# Shaping a minibinder against a Carnobacterium DUF961 protein

An arginine stands out on the binding site of the DUF961 family protein from Carnobacterium, offering a positive charge beside largely nonpolar strands and an N-terminal loop. Every structure and binding effect described here is computed, not measured.

Target sequence: MSLTKLVLKENELGKVMFNKYVRTISNYVGRKAIPVNEVYDVSTQNHGNIEVLVPSTAGKKAFPEGTLIKLENVAVEPRAGRINRDGSVTAYLDFAVFADDLKMEGK

Starting binder, 80 residues: GFNGVPPKTFEEILEEYMKEHGPLKDRDESIEALVDILAEPLEEQLEEMAEEYGEDPPSKKEIQQIRDSLRDWLEKVLYQ

In silico complex, binder last:
């Protein structure tokens, strides 16, 4: 069974600040790139700096660095990685973070 | 949802699991069920990465590390 995204509790990340747009993720249909997600670097109170994937249909965001924002409908996709340190392989758990949108908070 | 795949709550995931596997008695069984559900695709990811990069398949130790991390995370997000 493939499990894609899990809903987080409303305040799991705490306060969130916009840092920058990082990149657009696209699917390719032939040679045509179709935007799917915009990736943003944000600072969170409870989880440090993370990248958040937002559907391209929400529009590309450009806020000043440090703008307090709210992420709408945050969900996570667990991901696995491997790290080789001095010949010892360790697996670790990580998360891809998704939101339906991001907006300036409160105002 | 996002890439056409809607997010699920933990309750929805557990309900689907119970339809296939029967009722769960308590918190510990629910956590273990979620670990089983979430670990399977992660183990597949590790296998795929190992094959793509010509590396050894994930060891029992690596699999257990993932499962232990999932259990710790689930206990925090669901029951704290």
């Amino acid at each position: 069974m493939s499990l894609t995204k899990l809903v987080l509790k409303e305040n799991e990340l705490g306060k969130v600040m916009f840092n920058k747009y990082v990149r657009t993720i696209s699917n390719y249909v032939g040679r045509k790139a179709i935007p799917v997600n915009e990736v943003y670097d944000v600072s969170t109170q409870n989880h440090g700096n993370i990248e958040v994937l937002v559907p391209s249909t929400a529009g590309k965001k450009a806020f000043p660095e440090g703008t307090l924002i709210k992420l709408e409908n945050v969900a996570v996709e667990p991901r696995a990685g491997r790290i080789n340190r001095d010949g010892s392989v360790t697996a670790y758990l990580d998360f891809a973070v998704f939101a339906d949108d991001l907006k300036m908070e409160g105002k | 949802g996002f890439n056409g795949v809607p997010p699920k709550t933990f309750e929805e995931i557990l309900e689907e699991y119970m339809k296939e596997h029967g009722p769960l008695k308590d918190r510990d069984e629910s956590i273990e069920a979620l670990v089983d559900i979430l670990a399977e695709p992660l183990e597949e990811q590790l296998e795929e990465m190992a094959e793509e990069y010509g590396e050894d398949p994930p060891s029992k130790k690596e699999i257990q590390q993932i499962r232990d991390s999932l259990r710790d995370w689930l206990e925090k997000v669901l029951y704290q």

That arginine, target Arg82, forms salt bridges with binder Glu55 and Glu62. The binder's second and third helices lie against the target's strands, while its opening loop follows the target's N-terminal loop. Each step mutates the best design so far, and mutations carry forward only where stated.

## The opening loop and the helical face

The first step puts tyrosine in place of Phe2 and arginine in place of Leu46, and the variant scores far below the start. Phe2, in the opening loop, has no lasting contact, whereas Leu46 in helix 2 rests against target Ala80 and Arg82. The variant cannot be placed reliably on the target. Repulsion between the arginines is plausible, but neither mutation is tested alone.

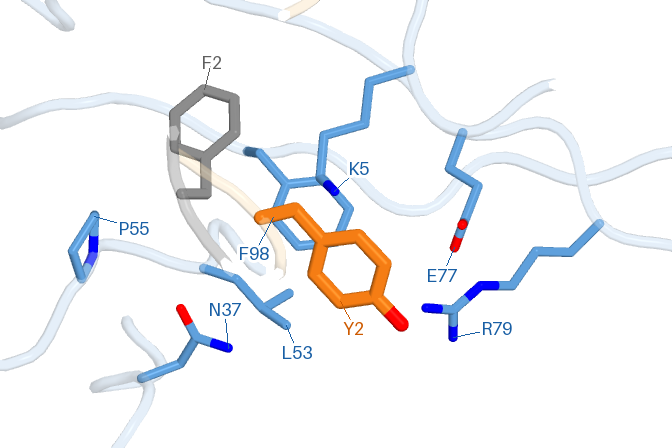
Tyrosine (orange) in place of Phe2 (gray), overlaid on the earlier pose, with target residues including Lys5, Asn37 and Phe98 in blue. Each close-up shows one of several predicted models, with close polar atoms joined by dashes; the text follows the consensus of the predictions, so the two can differ.

Glutamate in place of Pro57, with phenylalanine in place of Gln65, is predicted to be harmless. Loop position 57 only grazes target Arg82 either way. In helix 3, the new ring meets target Ala91, perhaps offsetting the loss of glutamine's contact with Thr90 and its hydrogen bond to the Ala91 backbone.

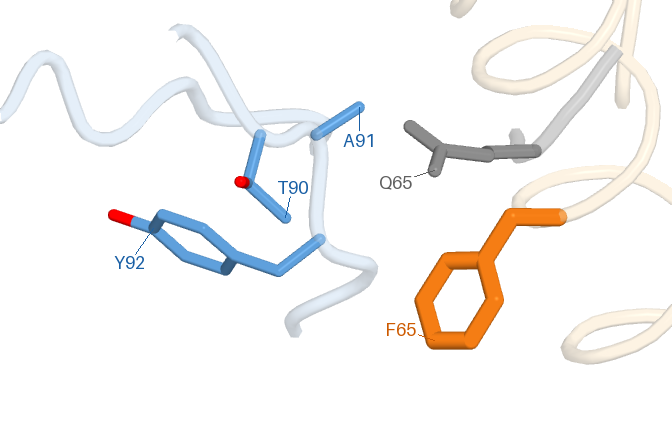
Phenylalanine in place of Gln65, beside target Thr90, Ala91 and Tyr92.

With leucine in place of Ile13 in helix 1, predicted affinity rises, and the mutation is kept. Isoleucine touches target Leu3 and Leu6, leucine only Leu6. Meanwhile binder Leu38, Glu44 and Gln45 gain contacts with target Thr4, Met1 and Leu3, respectively. The differently branched side chain may let the target's N-terminus settle against helix 2.

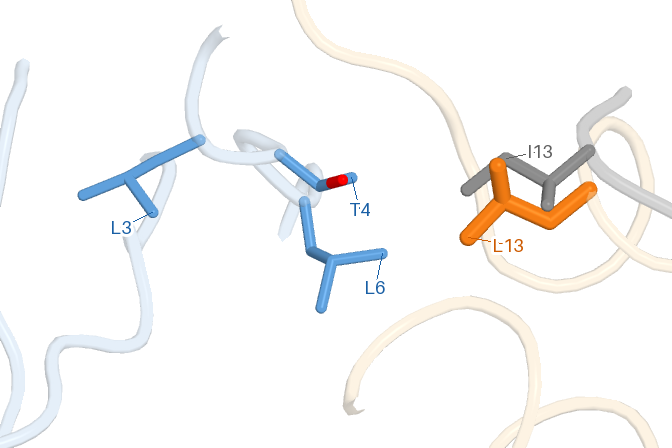
Leucine in place of Ile13, near target Leu3, Thr4 and Leu6.

Tyrosine in place of Gln45 scores level with the best design so far. This helix 2 glutamine touches target Leu3 and Ala80 and hydrogen-bonds to the Ala80 backbone. Tyrosine instead lies against target Met1, and binder Leu46 gains target Gly81, apparently an even exchange.

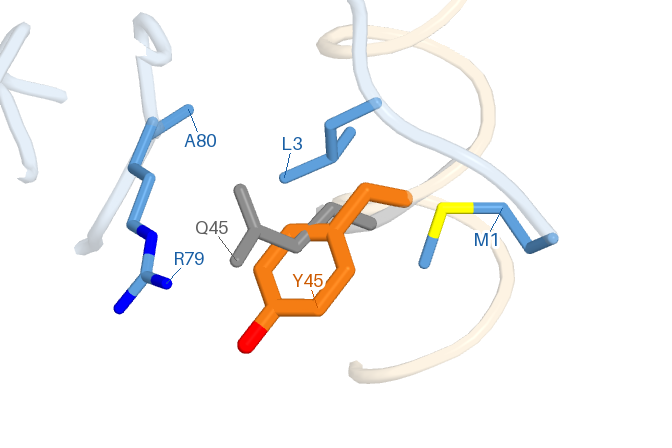
Tyrosine in place of Gln45, with target Met1, Leu3, Arg79 and Ala80.

Lysine in place of neighboring Glu44 leaves predicted affinity essentially unchanged. Glutamate's contact with target Met1 disappears, suggesting that neither this contact nor the negative charge matters much.

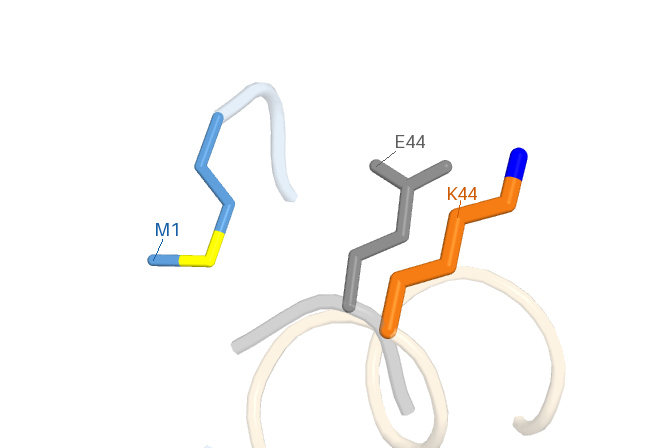
Lysine in place of Glu44, with target Met1.

Tyrosine in place of Ile66 is strongly disfavored by the calculation. From helix 3, isoleucine sits against target Ala91 and Tyr92. Tyrosine reaches target Ala80, Tyr92 and Leu93 and hydrogen-bonds to the Arg79 backbone, but binder Leu42, Gln45 and Glu62 lose contacts with target Ala80, Leu3 and Val89, respectively. The larger ring may disturb the surrounding fit at a cost its own interactions cannot repay.

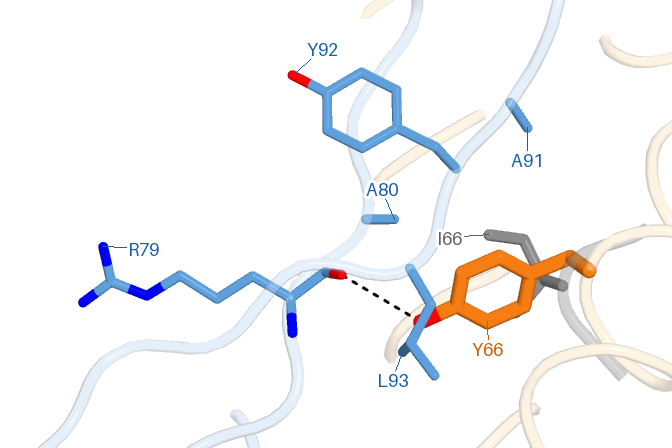
Tyrosine in place of Ile66, among target Arg79, Ala80, Ala91, Tyr92 and Leu93.

## The target's N-terminal loop and the adjoining strands

Tryptophan in place of Phe2, together with glutamine in place of Pro7, is predicted to be harmful. Tryptophan finds target Lys5 and Phe98, where phenylalanine has no stable partner. Position 7 keeps target Lys5 but loses Ala75. Proline's rigidity may help organize the opening loop, although the paired mutations leave the cause uncertain.

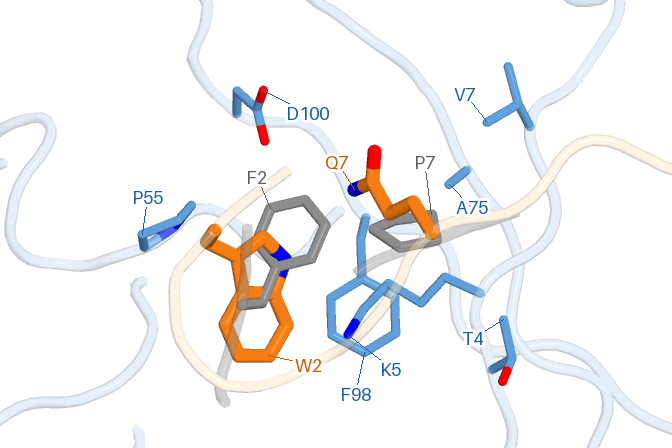
Glutamine in place of Pro7 and tryptophan in place of Phe2, near target Lys5, Ala75 and Phe98.

Valine in place of Lys8 and methionine in place of Val77 are together favored by the calculation, and both carry forward. Loop position 8 keeps its backbone hydrogen bonds to target Lys5 and Val7, a strand-like pairing that valine generally suits. In helix 3, methionine reaches target Glu12, whereas Val77 has no persistent contact in the preceding design. Binder Ile66 also gains target Ala80, and binder Trp73 gains target Pro78, while binder Leu13 eases away from target Leu6. Either mutation, or both, could explain the improvement.

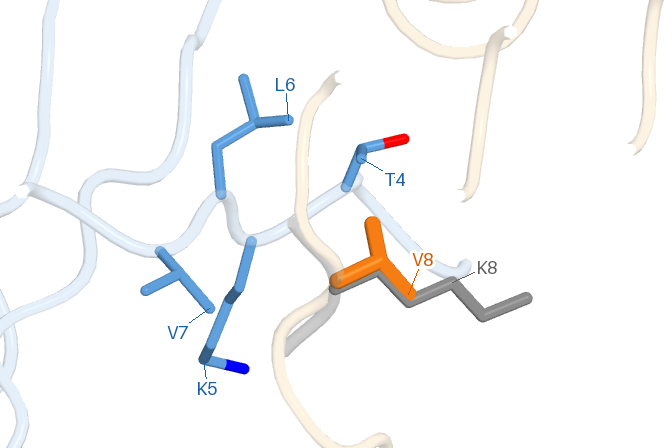
Valine in place of Lys8, alongside target Thr4, Lys5, Leu6 and Val7.

Predicted affinity falls with isoleucine in place of Leu13 and methionine in place of Leu38. Position 13 only brushes target Thr4 and Leu6 with either side chain. In helix 2, Leu38 rests on both, but methionine retains only Leu6. That loss may contribute, as may undoing the earlier mutation at position 13.

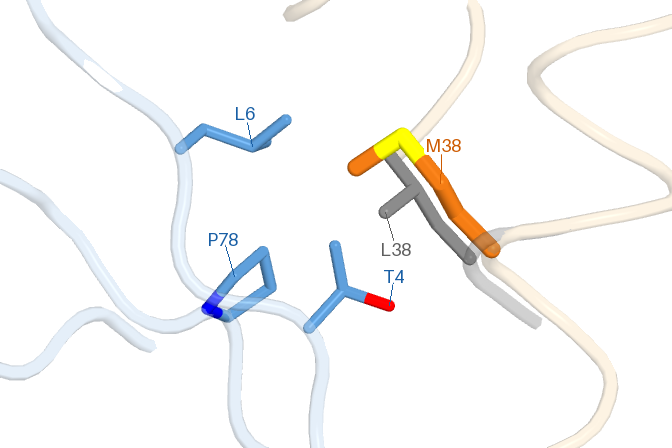
Methionine in place of Leu38, near target Thr4, Leu6 and Pro78.

A step with valine in place of Pro57 and glycine in place of Trp73 scores far below the best design so far. Position 57 stays at the fringe of target Arg82. Tryptophan in helix 3 covers a nonpolar patch of target Leu6, Val76, Pro78 and Phe95, whereas glycine scarcely reaches Phe95. Losing the ring is the likelier cause, and glycine may also weaken the helix, though this mutation is not isolated.

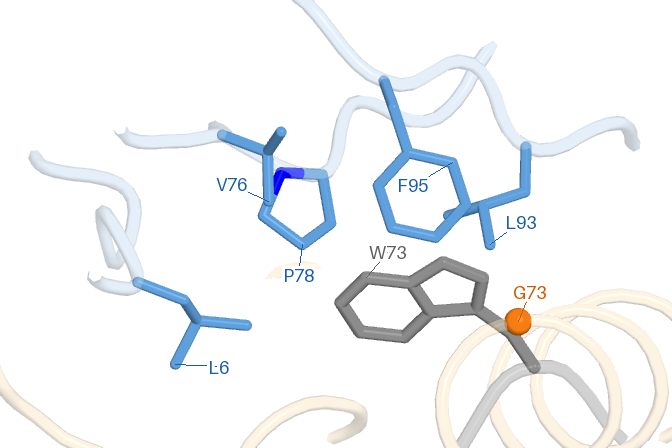
Glycine in place of Trp73, facing target Leu6, Val76, Pro78, Leu93 and Phe95.

The calculation disfavors methionine in place of Thr9. Threonine in the opening loop touches target Val7, and methionine touches both Leu6 and Val7, so the contacts do not explain the decline. Threonine's branched shape may better suit an extended backbone.

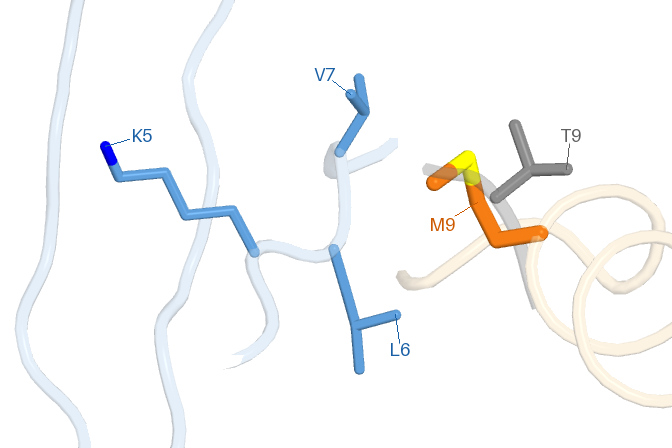
Methionine in place of Thr9, beside target Lys5, Leu6 and Val7.

Threonine in place of Asn3 is predicted to be harmless. The loop asparagine merely skims target Val36 and Asn37, and threonine makes no lasting contact, so there seems little to lose here.

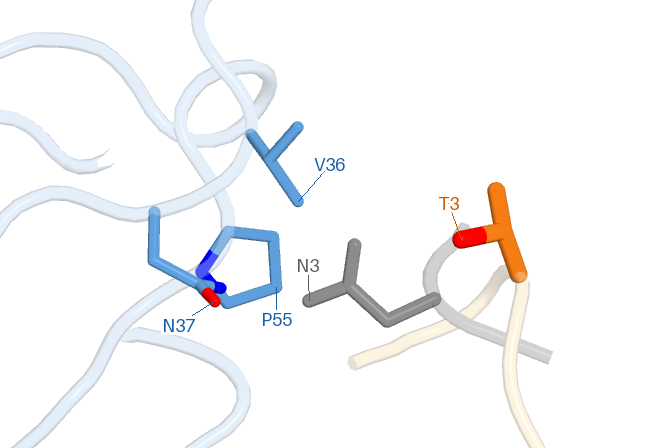
Threonine in place of Asn3, with target Val36, Asn37 and Pro55.

## The helices, from target Leu6 to Arg82

With lysine in place of Leu13, predicted affinity holds steady. Leucine's glancing contact with target Thr4 and Leu6 becomes a glancing contact with Thr4 alone. Tolerance of a charge suggests that this position is peripheral in the present design.

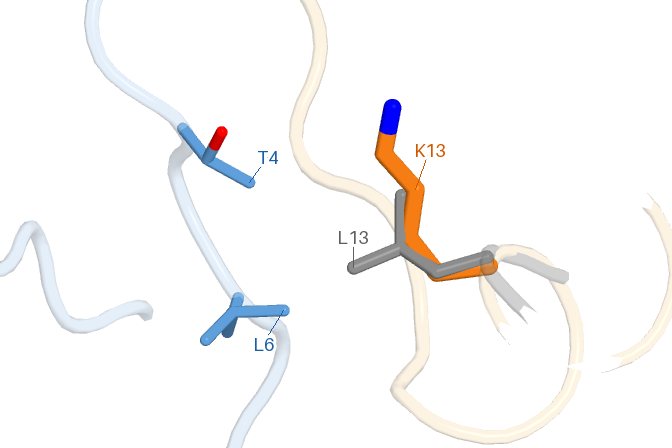
Lysine in place of Leu13, near target Thr4 and Leu6.

Phenylalanine in place of both Leu13 and Met49 is predicted to be very harmful. Phe13 makes fuller contact with target Leu6, while Phe49 in helix 2 gives up methionine's light touch on target Ala80, Gly81 and Arg82. Binder Leu38 loses target Thr4, and binder Gln45 no longer nestles against target Leu3 and Ala80. Either ring might be shifting helix 2.

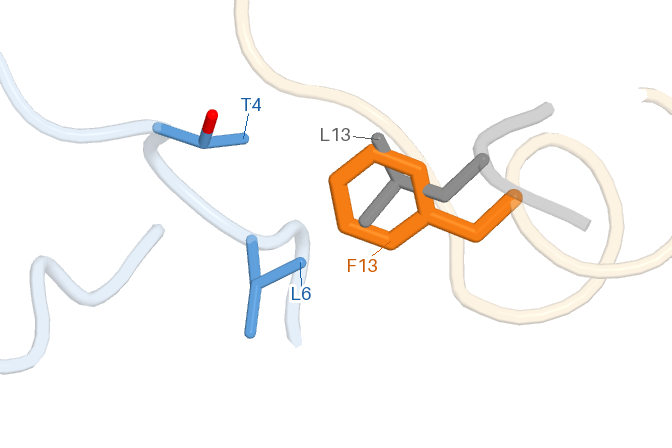
Phenylalanine in place of Leu13, near target Thr4 and Leu6.

Proline in place of Glu62, in helix 3, scores about level with the best design so far. The salt bridge to target Arg82 vanishes, and contacts with target Val89 and Ala91 fade. Binder Met49 now lies against target Ala80 and Arg82, which may compensate. Alternatively, the salt bridge may contribute little.

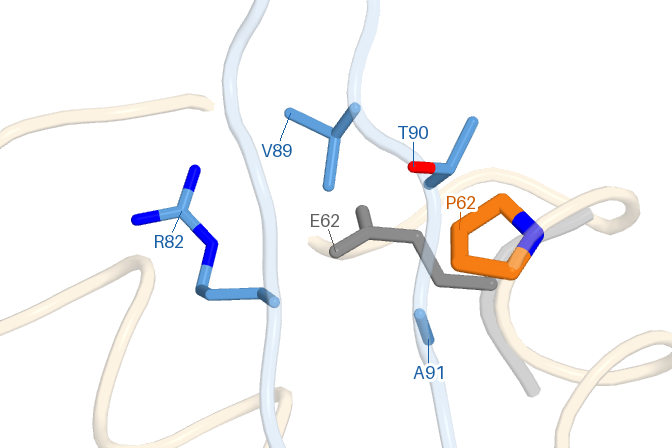
Proline in place of Glu62, with target Arg82, Val89, Thr90 and Ala91.

With methionine in place of Leu38 and phenylalanine in place of Leu42, predicted affinity falls sharply. Methionine again loses target Thr4. One helical turn away, phenylalanine keeps leucine's contacts with target Pro78 and Arg79 and adds Leu3, Ala80 and Leu93. However, binder Pro41 and Gln45 lose target Leu3, and Gln45 also loses its packing against target Ala80. The ring may displace its neighbors, though its effect cannot be separated from methionine's.

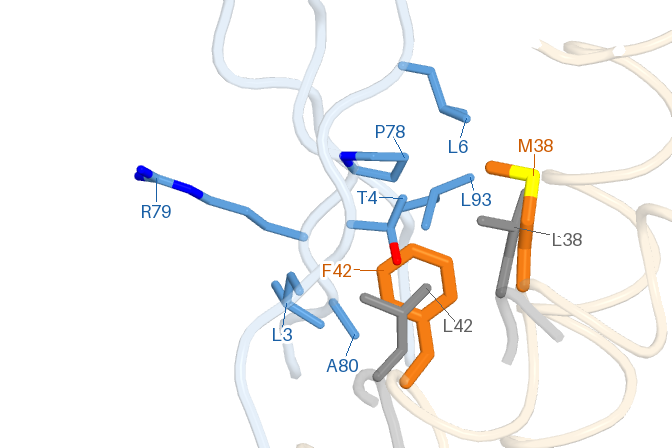
Phenylalanine in place of Leu42 and methionine in place of Leu38, near target Leu3, Thr4, Leu6, Pro78 and Ala80.

## What the target asks of a binder

The best design overall carries valine in place of Lys8, leucine in place of Ile13 and methionine in place of Val77. It scores far above the start, with a confidently predicted interface.

Final binder: GFNGVPPVTFEELLEEYMKEHGPLKDRDESIEALVDILAEPLEEQLEEMAEEYGEDPPSKKEIQQIRDSLRDWLEKMLYQ

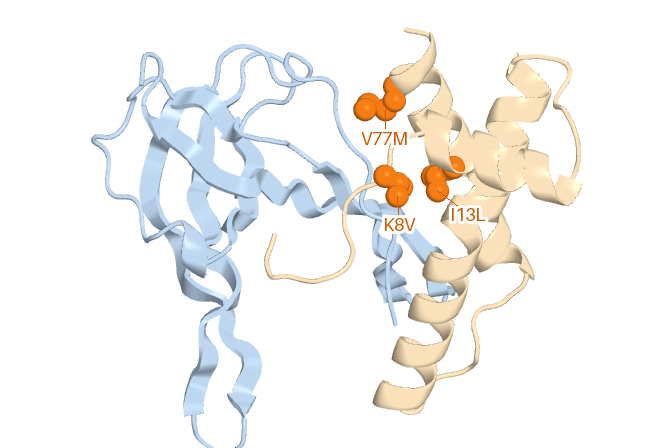
The final complex, with the target pale blue, the binder pale orange and the mutated side chains as orange spheres.

The predictions favor a binder loop that pairs its backbone with target Lys5 and Val7, using proline, valine and threonine at binder positions 7 to 9. Across the nonpolar face, they favor a large aromatic at binder position 73 and medium-sized aliphatic side chains at 38, 42, 46 and 66, with Met77 reaching toward target Glu12. Several of these preferences rest on paired mutations and remain tentative.

Leucine is preferred to isoleucine at binder position 13, although lysine also serves in the final design. Positions 3, 44, 45, 57, 62 and 65 each tolerate a substitution, even where a hydrogen bond or salt bridge is lost. The calculations argue against tyrosine at 66 and methionine at 9, and less directly against arginine at 46, glycine at 73, methionine at 38 and new rings at 13, 42 or 49. On this target, they favor preserving the fit of neighboring residues over extending the reach of a single side chain.